The target is the transcriptional regulator MraZ from Cyclobacteriaceae.

Target sequence: MGVFTGDYICKLDAKGRLVLPARLKASLPESPSNELYLRKGLENCLVLRTHLEAKKEYSLLANLDATDERVRDFQRAYFRREVIVEMDSAGRILIPKNLLLYAKLEDSASVIGIGTRIEIWNTESLDAREEAALGNYAAMYSEFMGKNG

Starting minibinder sequence: SNLPFKLKGGIKTLEDMQMVMEQSLADPNATIAAVELMIDVAKEMIAEEKDKPEAREALKKAIKKAEAYVKKAKEEAAQ

Predicted complex (target, then binder):
């Protein structure tokens, strides 16, 4: 357990709460904490992942040379507005308003499991990115899944 | 310091974590706090990985080196 897969449409309530799909919840590793780590994604989406996956990312960031101004700019962009969300007994997480705005989320979202992370998207934005990418899917599959990649 | 090319996709394996830790111990700019974070992550990764005994042992050795580094660094700072 700990591999997220699946493609879901989820409703957001007026407060910004989203019920995590049961199959994604069932894929969470056993943990004493119901905490998940929510940050900005690279494409105006949100990234939700476990404590361990977040700490792996933090380890990489901590190894960067912070005397370099570009490194500091990246670290700020990474950590700003990151929040720890606690999943309640109904499996809901609260998405803060600034992250709803960043991802352009209103009353629904596309939630997709992508291995070690969950991504939360405006559905129209995700559809547009997939349409643009699928034109090169076979070439990308070879490049990234091949031994040359 | 910058990470090796193969780690641009993040830390995925015990071997990746070992490489990150050993690179950090060799880096004069690494902080005690960064090394402590890596020790915590490595221990959690070992706890989740059940099937790779050689990689587990190699990472355990890297953890011991990192812990010794932190202990020595804290003792020197206290003097």
């Amino acid at each position: 357990m700990g591999v997220f897969t699946g493609d879901y449409i989820c409703k957001l309530d007026a407060k910004g709460r989203l019920v995590l799909p049961a199959r994604l919840k069932a894929s969470l590793p056993e943990s004493p904490s119901n905490e998940l780590y929510l940050r900005k994604g690279l494409e105006n989406c949100l990234v939700l992942r476990t404590h361990l996956e977040a700490k792996k990312e933090y380890s990489l960031l901590a190894n960067l040379d912070a005397t370099d101004e570009r490194v500091r700019d990246f670290q700020r962009a990474y950590f700003r507005r990151e929040v720890i969300v606690e999943m309640d007994s109904a499996g809901r997480i609260l998405i803060p308003k600034n992250l709803l705005l960043y991802a352009k989320l209103e009353d629904s979202a596309s939630v997709i499991g992508i291995g070690t992370r969950i991504e939360i998207w405006n559905t129209e934005s995700l559809d547009a990115r997939e349409e643009a990418a699928l034109g090169n899917y076979a070439a990308m599959y070879s490049e990234f899944m091949g031994k040359n990649g | 310091s910058n990470l090796p090319f193969k780690l641009k996709g993040g830390i995925k394996t015990l071997e990746d974590m070992q490489m990150v830790m050993e690179q950090s111990l060799a880096d004069p700019n690494a902080t005690i706090a960064a090394v402590e974070l890596m020790i915590d992550v490595a221990k959690e990764m070992i706890a989740e990985e059940k099937d790779k005994p050689e990689a587990r042992e190699a990472l355990k050795k890297a953890i011991k080196k990192a812990e010794a580094y932190v202990k020595k660094a804290k003792e020197e700072a206290a003097q």

All structures and effects on binding are computed rather than measured, reflecting how a structure prediction model judges the interface.

The first variant, S24A, removes a hydroxyl in binder helix 1 that hydrogen bonds to target N63. Predicted binding is about the same, and the starting design is retained. A24 only grazes N63, while binder V20 gains contact with target L60 and binder L37 with target S59. The hydrogen bond appears dispensable, or the added packing offsets its loss.

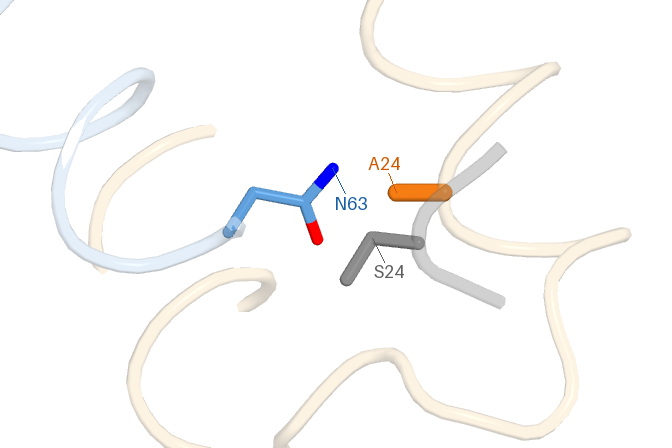
S24A beside target N63, with the old side chain in gray, the new one in orange and the target in blue. In every panel, a dashed line is a polar contact in that particular model; the discussion ignores those that don't recur across predictions.

S24L replaces the same serine, the partner of target N63, with a larger hydrophobic residue. Predicted affinity falls, and the model no longer places the binder with confidence. Since alanine is tolerated, leucine's bulk is a likelier cause than the missing hydroxyl.

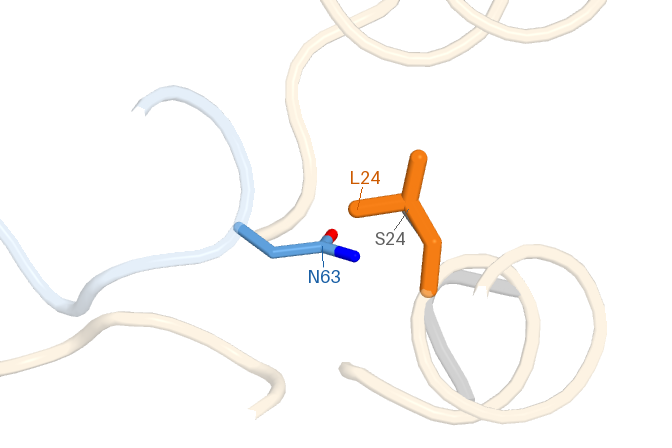
S24L, overlaid on the earlier design's pose, with target N63.

T31S removes a methyl group from a binder loop residue that has no consistent contact with the target. The modelled interface is about as good as before, and the mutation is not kept. S31 also stays clear of the target. Elsewhere, binder A34 meets target A62 and binder E44 hydrogen bonds to target H51, without evident benefit.

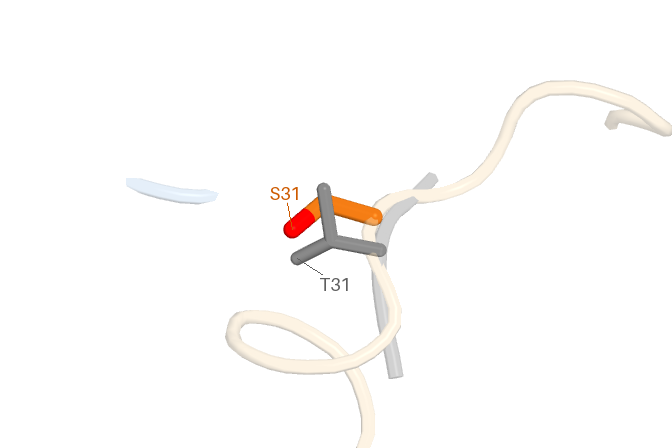
T31S, with no target residue near enough to draw.

Q23V changes a helix 1 glutamine that makes no lasting contact with the target. Predicted binding is stronger, making this the best design so far. V23 lightly brushes target N63, binder M38 gains packing against target S59, and binder S24 loses its hydrogen bond to N63. Valine's own contact is so small that the benefit may come from a shift in how the helices sit on the target.

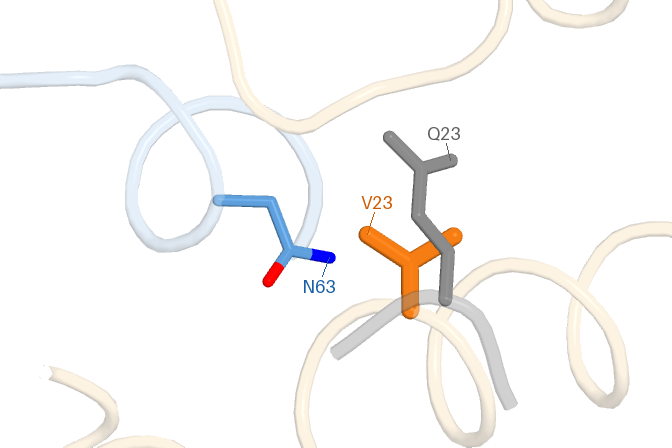
Q23V beside target N63.

With Q23V carried forward, N2L alters a loop residue near the binder's N terminus that has no regular target partner. Predicted affinity is essentially unchanged, so asparagine stays. The leucine finds no partner either, which suggests that its hydrophobic surface goes unused.

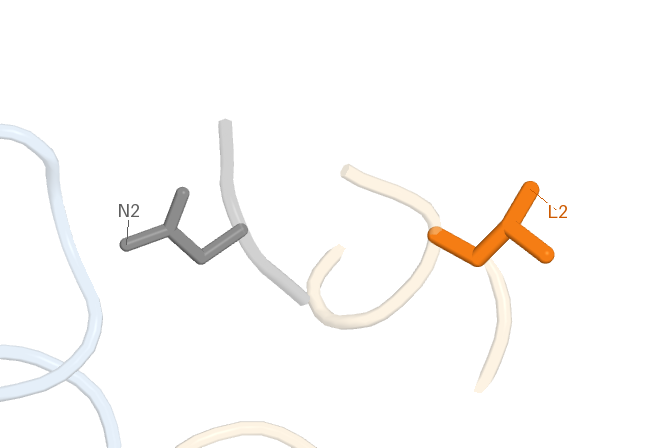
N2L, with the old binder overlaid on the new pose and no target residue in drawing range.

L37S replaces a leucine in binder helix 2 that rests against target K55 and Y58. The modelled interface deteriorates. Serine keeps only a marginal contact with K55 and none with Y58. It is probably too short and polar to cover the aromatic ring and the hydrocarbon part of the lysine.

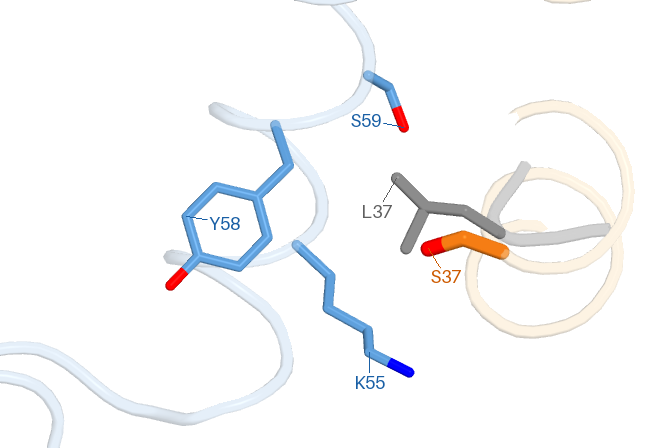
L37S with target K55, Y58 and S59.

In A34Q, a helix 2 alanine that just reaches target A62 becomes a longer, polar residue. By the model, this variant is less likely to bind. Q34 packs against A62 and hydrogen bonds to its backbone, but the backbone hydrogen bond from binder V20 to target N63 disappears, as does the packing of binder M38 on target S59. The local gain seems to come at the expense of the neighboring fit.

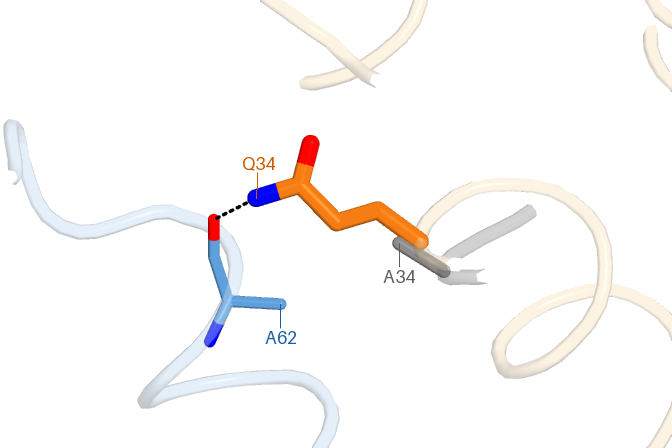
A34Q beside target A62.

M38Y puts an aromatic ring in place of the helix 2 methionine lying against target S59. Predicted binding is far weaker, and no reliable bound arrangement emerges. A plausible explanation is that the long, rigid tyrosine cannot fit a space to which methionine can adapt.

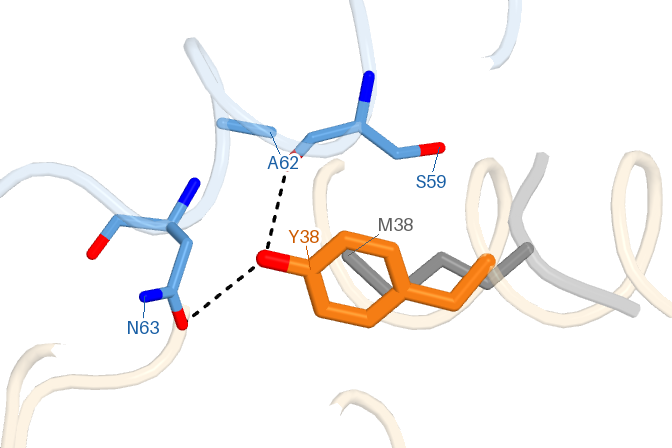
M38Y with target S59, A62 and N63.

E44R reverses the charge of a helix 2 glutamate that leans on target L52. Predicted affinity falls sharply, leaving the complex too uncertain to assign contacts. This glutamate forms a salt bridge with target K55 in the starting design, so repulsion between arginine and that lysine is a likely contributor.

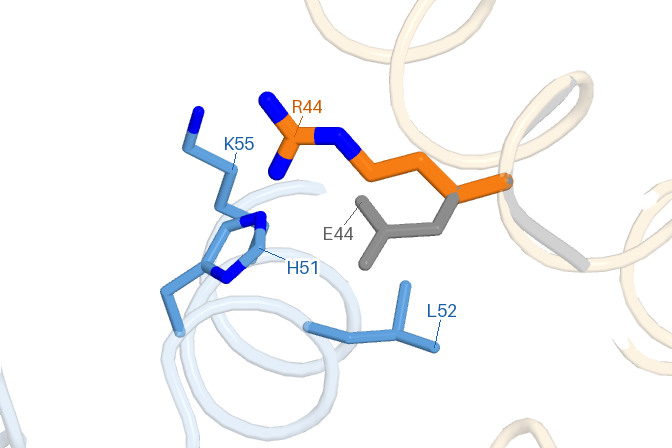
E44R, overlaid on the earlier design's pose, with target H51, L52 and K55.

L37Q exchanges the leucine that covers target K55 and Y58 for an amide of similar size. The mutation is expected to reduce affinity greatly, and the model cannot settle on a placement for the binder. Together with L37S, this suggests that the position needs hydrophobic character, for which length is no substitute.

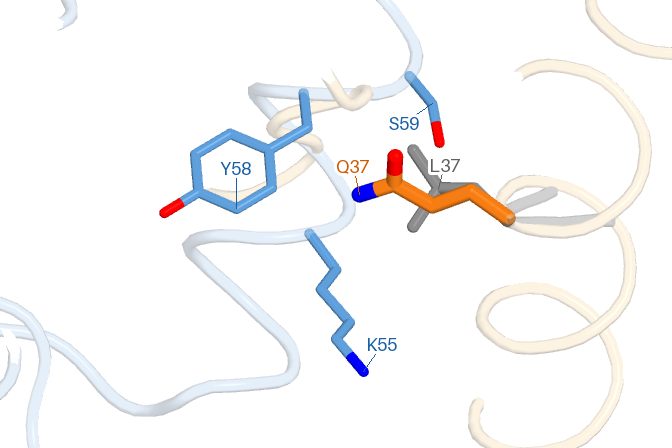
L37Q, superimposed on the earlier design's pose, with target K55, Y58 and S59.

I11K introduces a positive charge at a binder loop position where isoleucine packs against target K56 and L60. The modelled interface deteriorates severely, and its geometry becomes unreliable. Lysine probably gives up the branched hydrophobic surface that suits L60 while bringing a like charge close to K56.

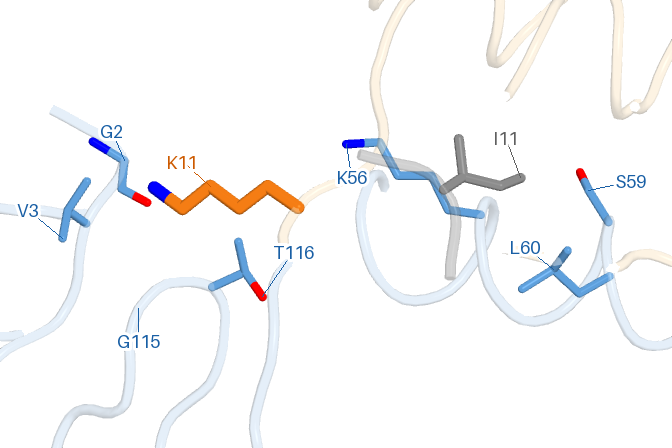
I11K, overlaid on the earlier design's pose, with surrounding target residues including K56, S59 and L60.

S24L is now made in the Q23V background, where the serine has only a glancing contact with target N63. Predicted binding is much weaker than for the best design so far, again with no dependable placement. The result in both backgrounds supports the inference that there is little room at binder position 24.

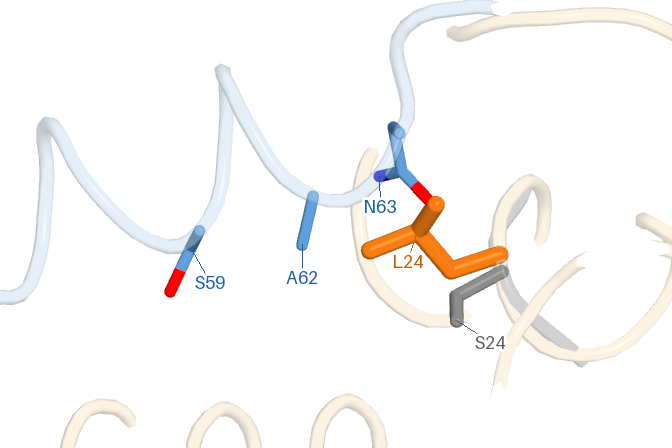
S24L in the Q23V background, overlaid on the earlier design's pose, with target S59, A62 and N63.

M38H replaces the methionine against target S59 with a compact polar ring. Predicted affinity rises, and Q23V/M38H becomes the best design so far. H38 preserves the packing on S59 and adds hydrogen bonds to target S59 and N63, although binder L37 loses its contact with target K55. Histidine is shorter than tyrosine, and its ring nitrogens can donate and accept hydrogen bonds, which may explain why it suits this polar patch.

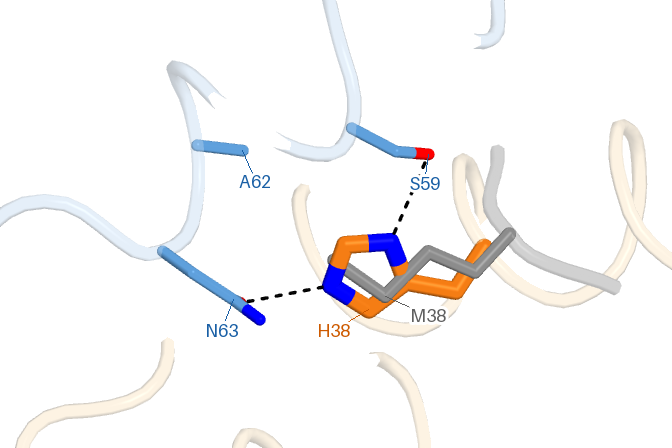
M38H with target S59, A62 and N63.

On that new background, V41G removes the helix 2 side chain that sits against target K55 and K56. The model finds the variant far less likely to bind and gives no trustworthy complex. Glycine offers no side chain to pack against the lysines' hydrocarbon stems and also tends to destabilize helices. Either effect could be responsible.

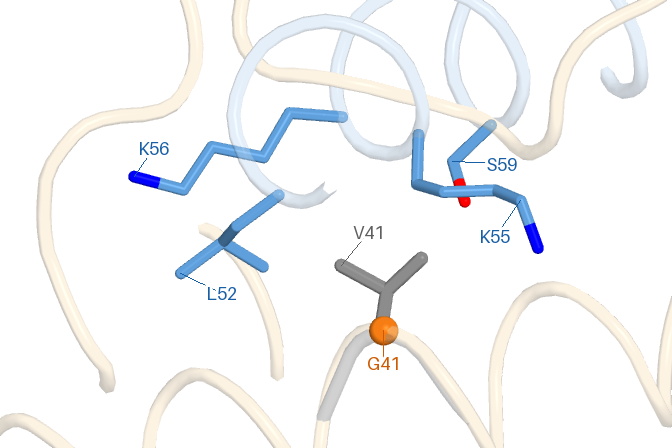
V41G, superimposed on the earlier design's pose, with target L52, K55, K56 and S59.

M45W enlarges a helix 2 residue in contact with target K56. Predicted binding is weaker. Tryptophan nevertheless keeps that contact and reaches target L52, while binder A34 packs against target A62 and binder E44 hydrogen bonds to target H51. These added contacts do not explain the decline.

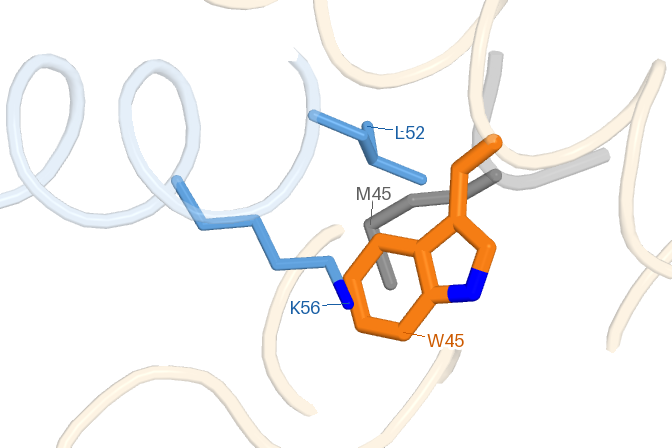
M45W with target L52 and K56.

D40E lengthens an acidic helix 2 residue that has no persistent target contact in the best design so far. Predicted affinity holds about level, and aspartate is retained. E40 forms a salt bridge with target K55, and binder E44 gains a hydrogen bond to target H51. Such polar pairs may yield little net benefit because they compete with water.

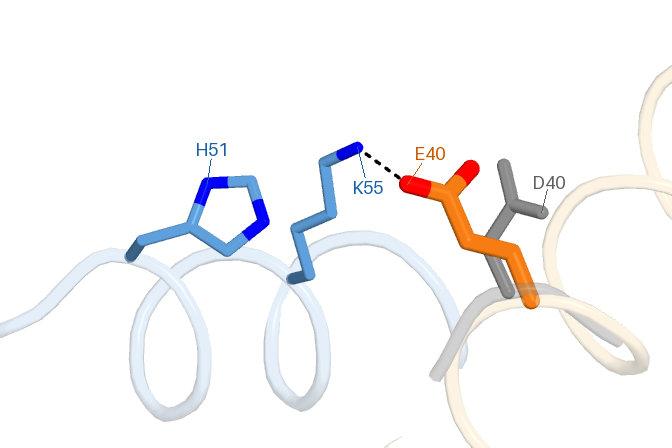
D40E with target H51 and K55.

A34I places a branched hydrophobic residue where alanine skims target A62. This mutation is expected to reduce affinity. I34 packs more fully against A62 and no contact is lost elsewhere, so the contacts alone give no reason. Because glutamine also does worse than alanine, the position appears to favor small size regardless of polarity.

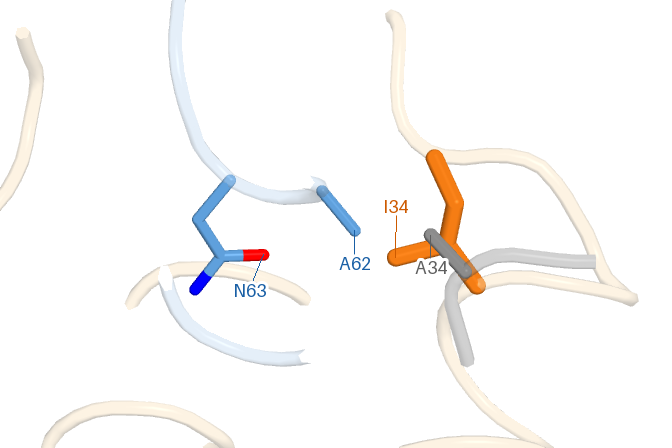
A34I with target A62 and N63.

I11D substitutes a short acidic residue for the loop isoleucine lying on target K56 and L60. Predicted affinity drops steeply, and the binder's position becomes uncertain. Aspartate could in principle pair with K56, yet both charges fare badly here. Loss of hydrophobic packing is the simplest shared explanation.

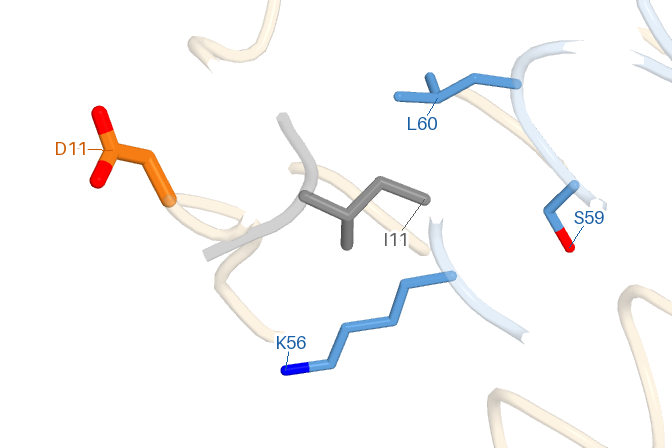
I11D, overlaid on the earlier design's pose, with target K56, S59 and L60.

F5E turns a binder loop phenylalanine with no stable target contact into an acidic residue. The modelled interface improves, and the mutation is kept. E5 does not engage the target consistently either, so direct contacts cannot account for the gain. An effect on the loop's conformation or a longer-range attraction to the target's lysines is possible but untested.

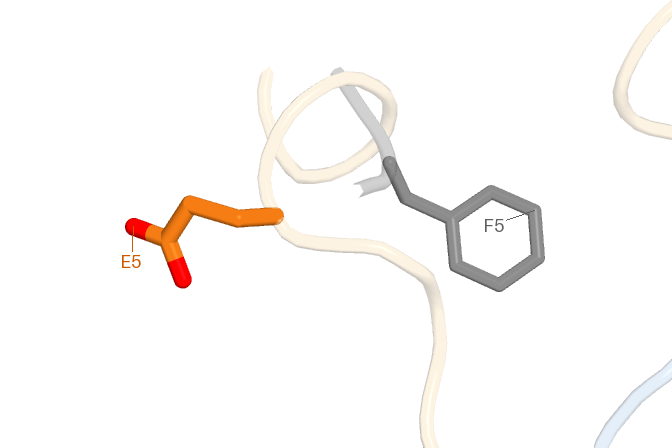
F5E, with the old binder overlaid on the new pose and no target residue near enough to draw.

The best design overall is F5E/Q23V/M38H. Its predicted binding is far stronger than that of the starting design, and its interface is modelled with confidence.

Final sequence: SNLPEKLKGGIKTLEDMQMVMEVSLADPNATIAAVELHIDVAKEMIAEEKDKPEAREALKKAIKKAEAYVKKAKEEAAQ

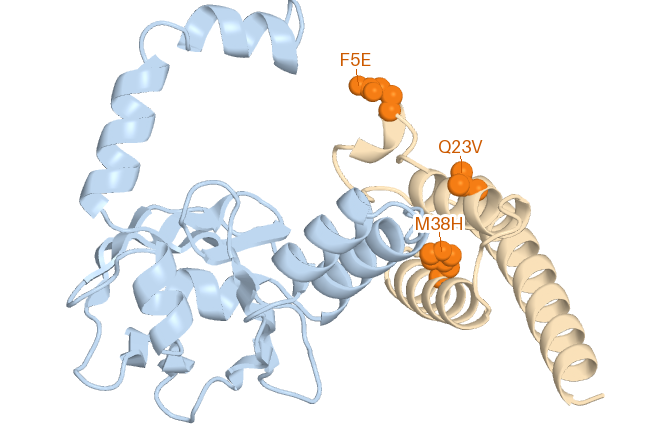
The whole final complex, with the target in pale blue, the binder in pale orange and the F5E/Q23V/M38H side chains as orange spheres.

Against MraZ, the predictions favor a binder that lays nonpolar side chains along the helical surface from target L52 to L60 and offers hydrogen bonds to target S59 and N63. Binder I11 covers target K56 and L60, binder L37 covers target Y58, and binder V41 covers target K55 and K56. All three positions appear to need aliphatic side chains. At binder position 38, histidine is the best residue tested, combining packing with hydrogen bonds to target S59 and N63. The final model also has binder L3 on target L60 and L64, binder L7 on target L60, binder E48 on target M1 and the backbone of binder V20 bonded to target N63, although no variant tests these positions.

Around this core, the model prefers small residues at binder positions 24 and 34, glutamate over arginine at 44, and methionine over tryptophan at 45. Either acidic residue serves at 40, where aspartate pairs with target K55 in the final complex. Binder V23 and E5 are favored despite little or no direct contact. The predictions argue against a charge at binder position 11, polar residues at 37, glycine at 41, tyrosine at 38 and added bulk at 24 or 34, and extra contacts alone are no assurance of higher predicted affinity.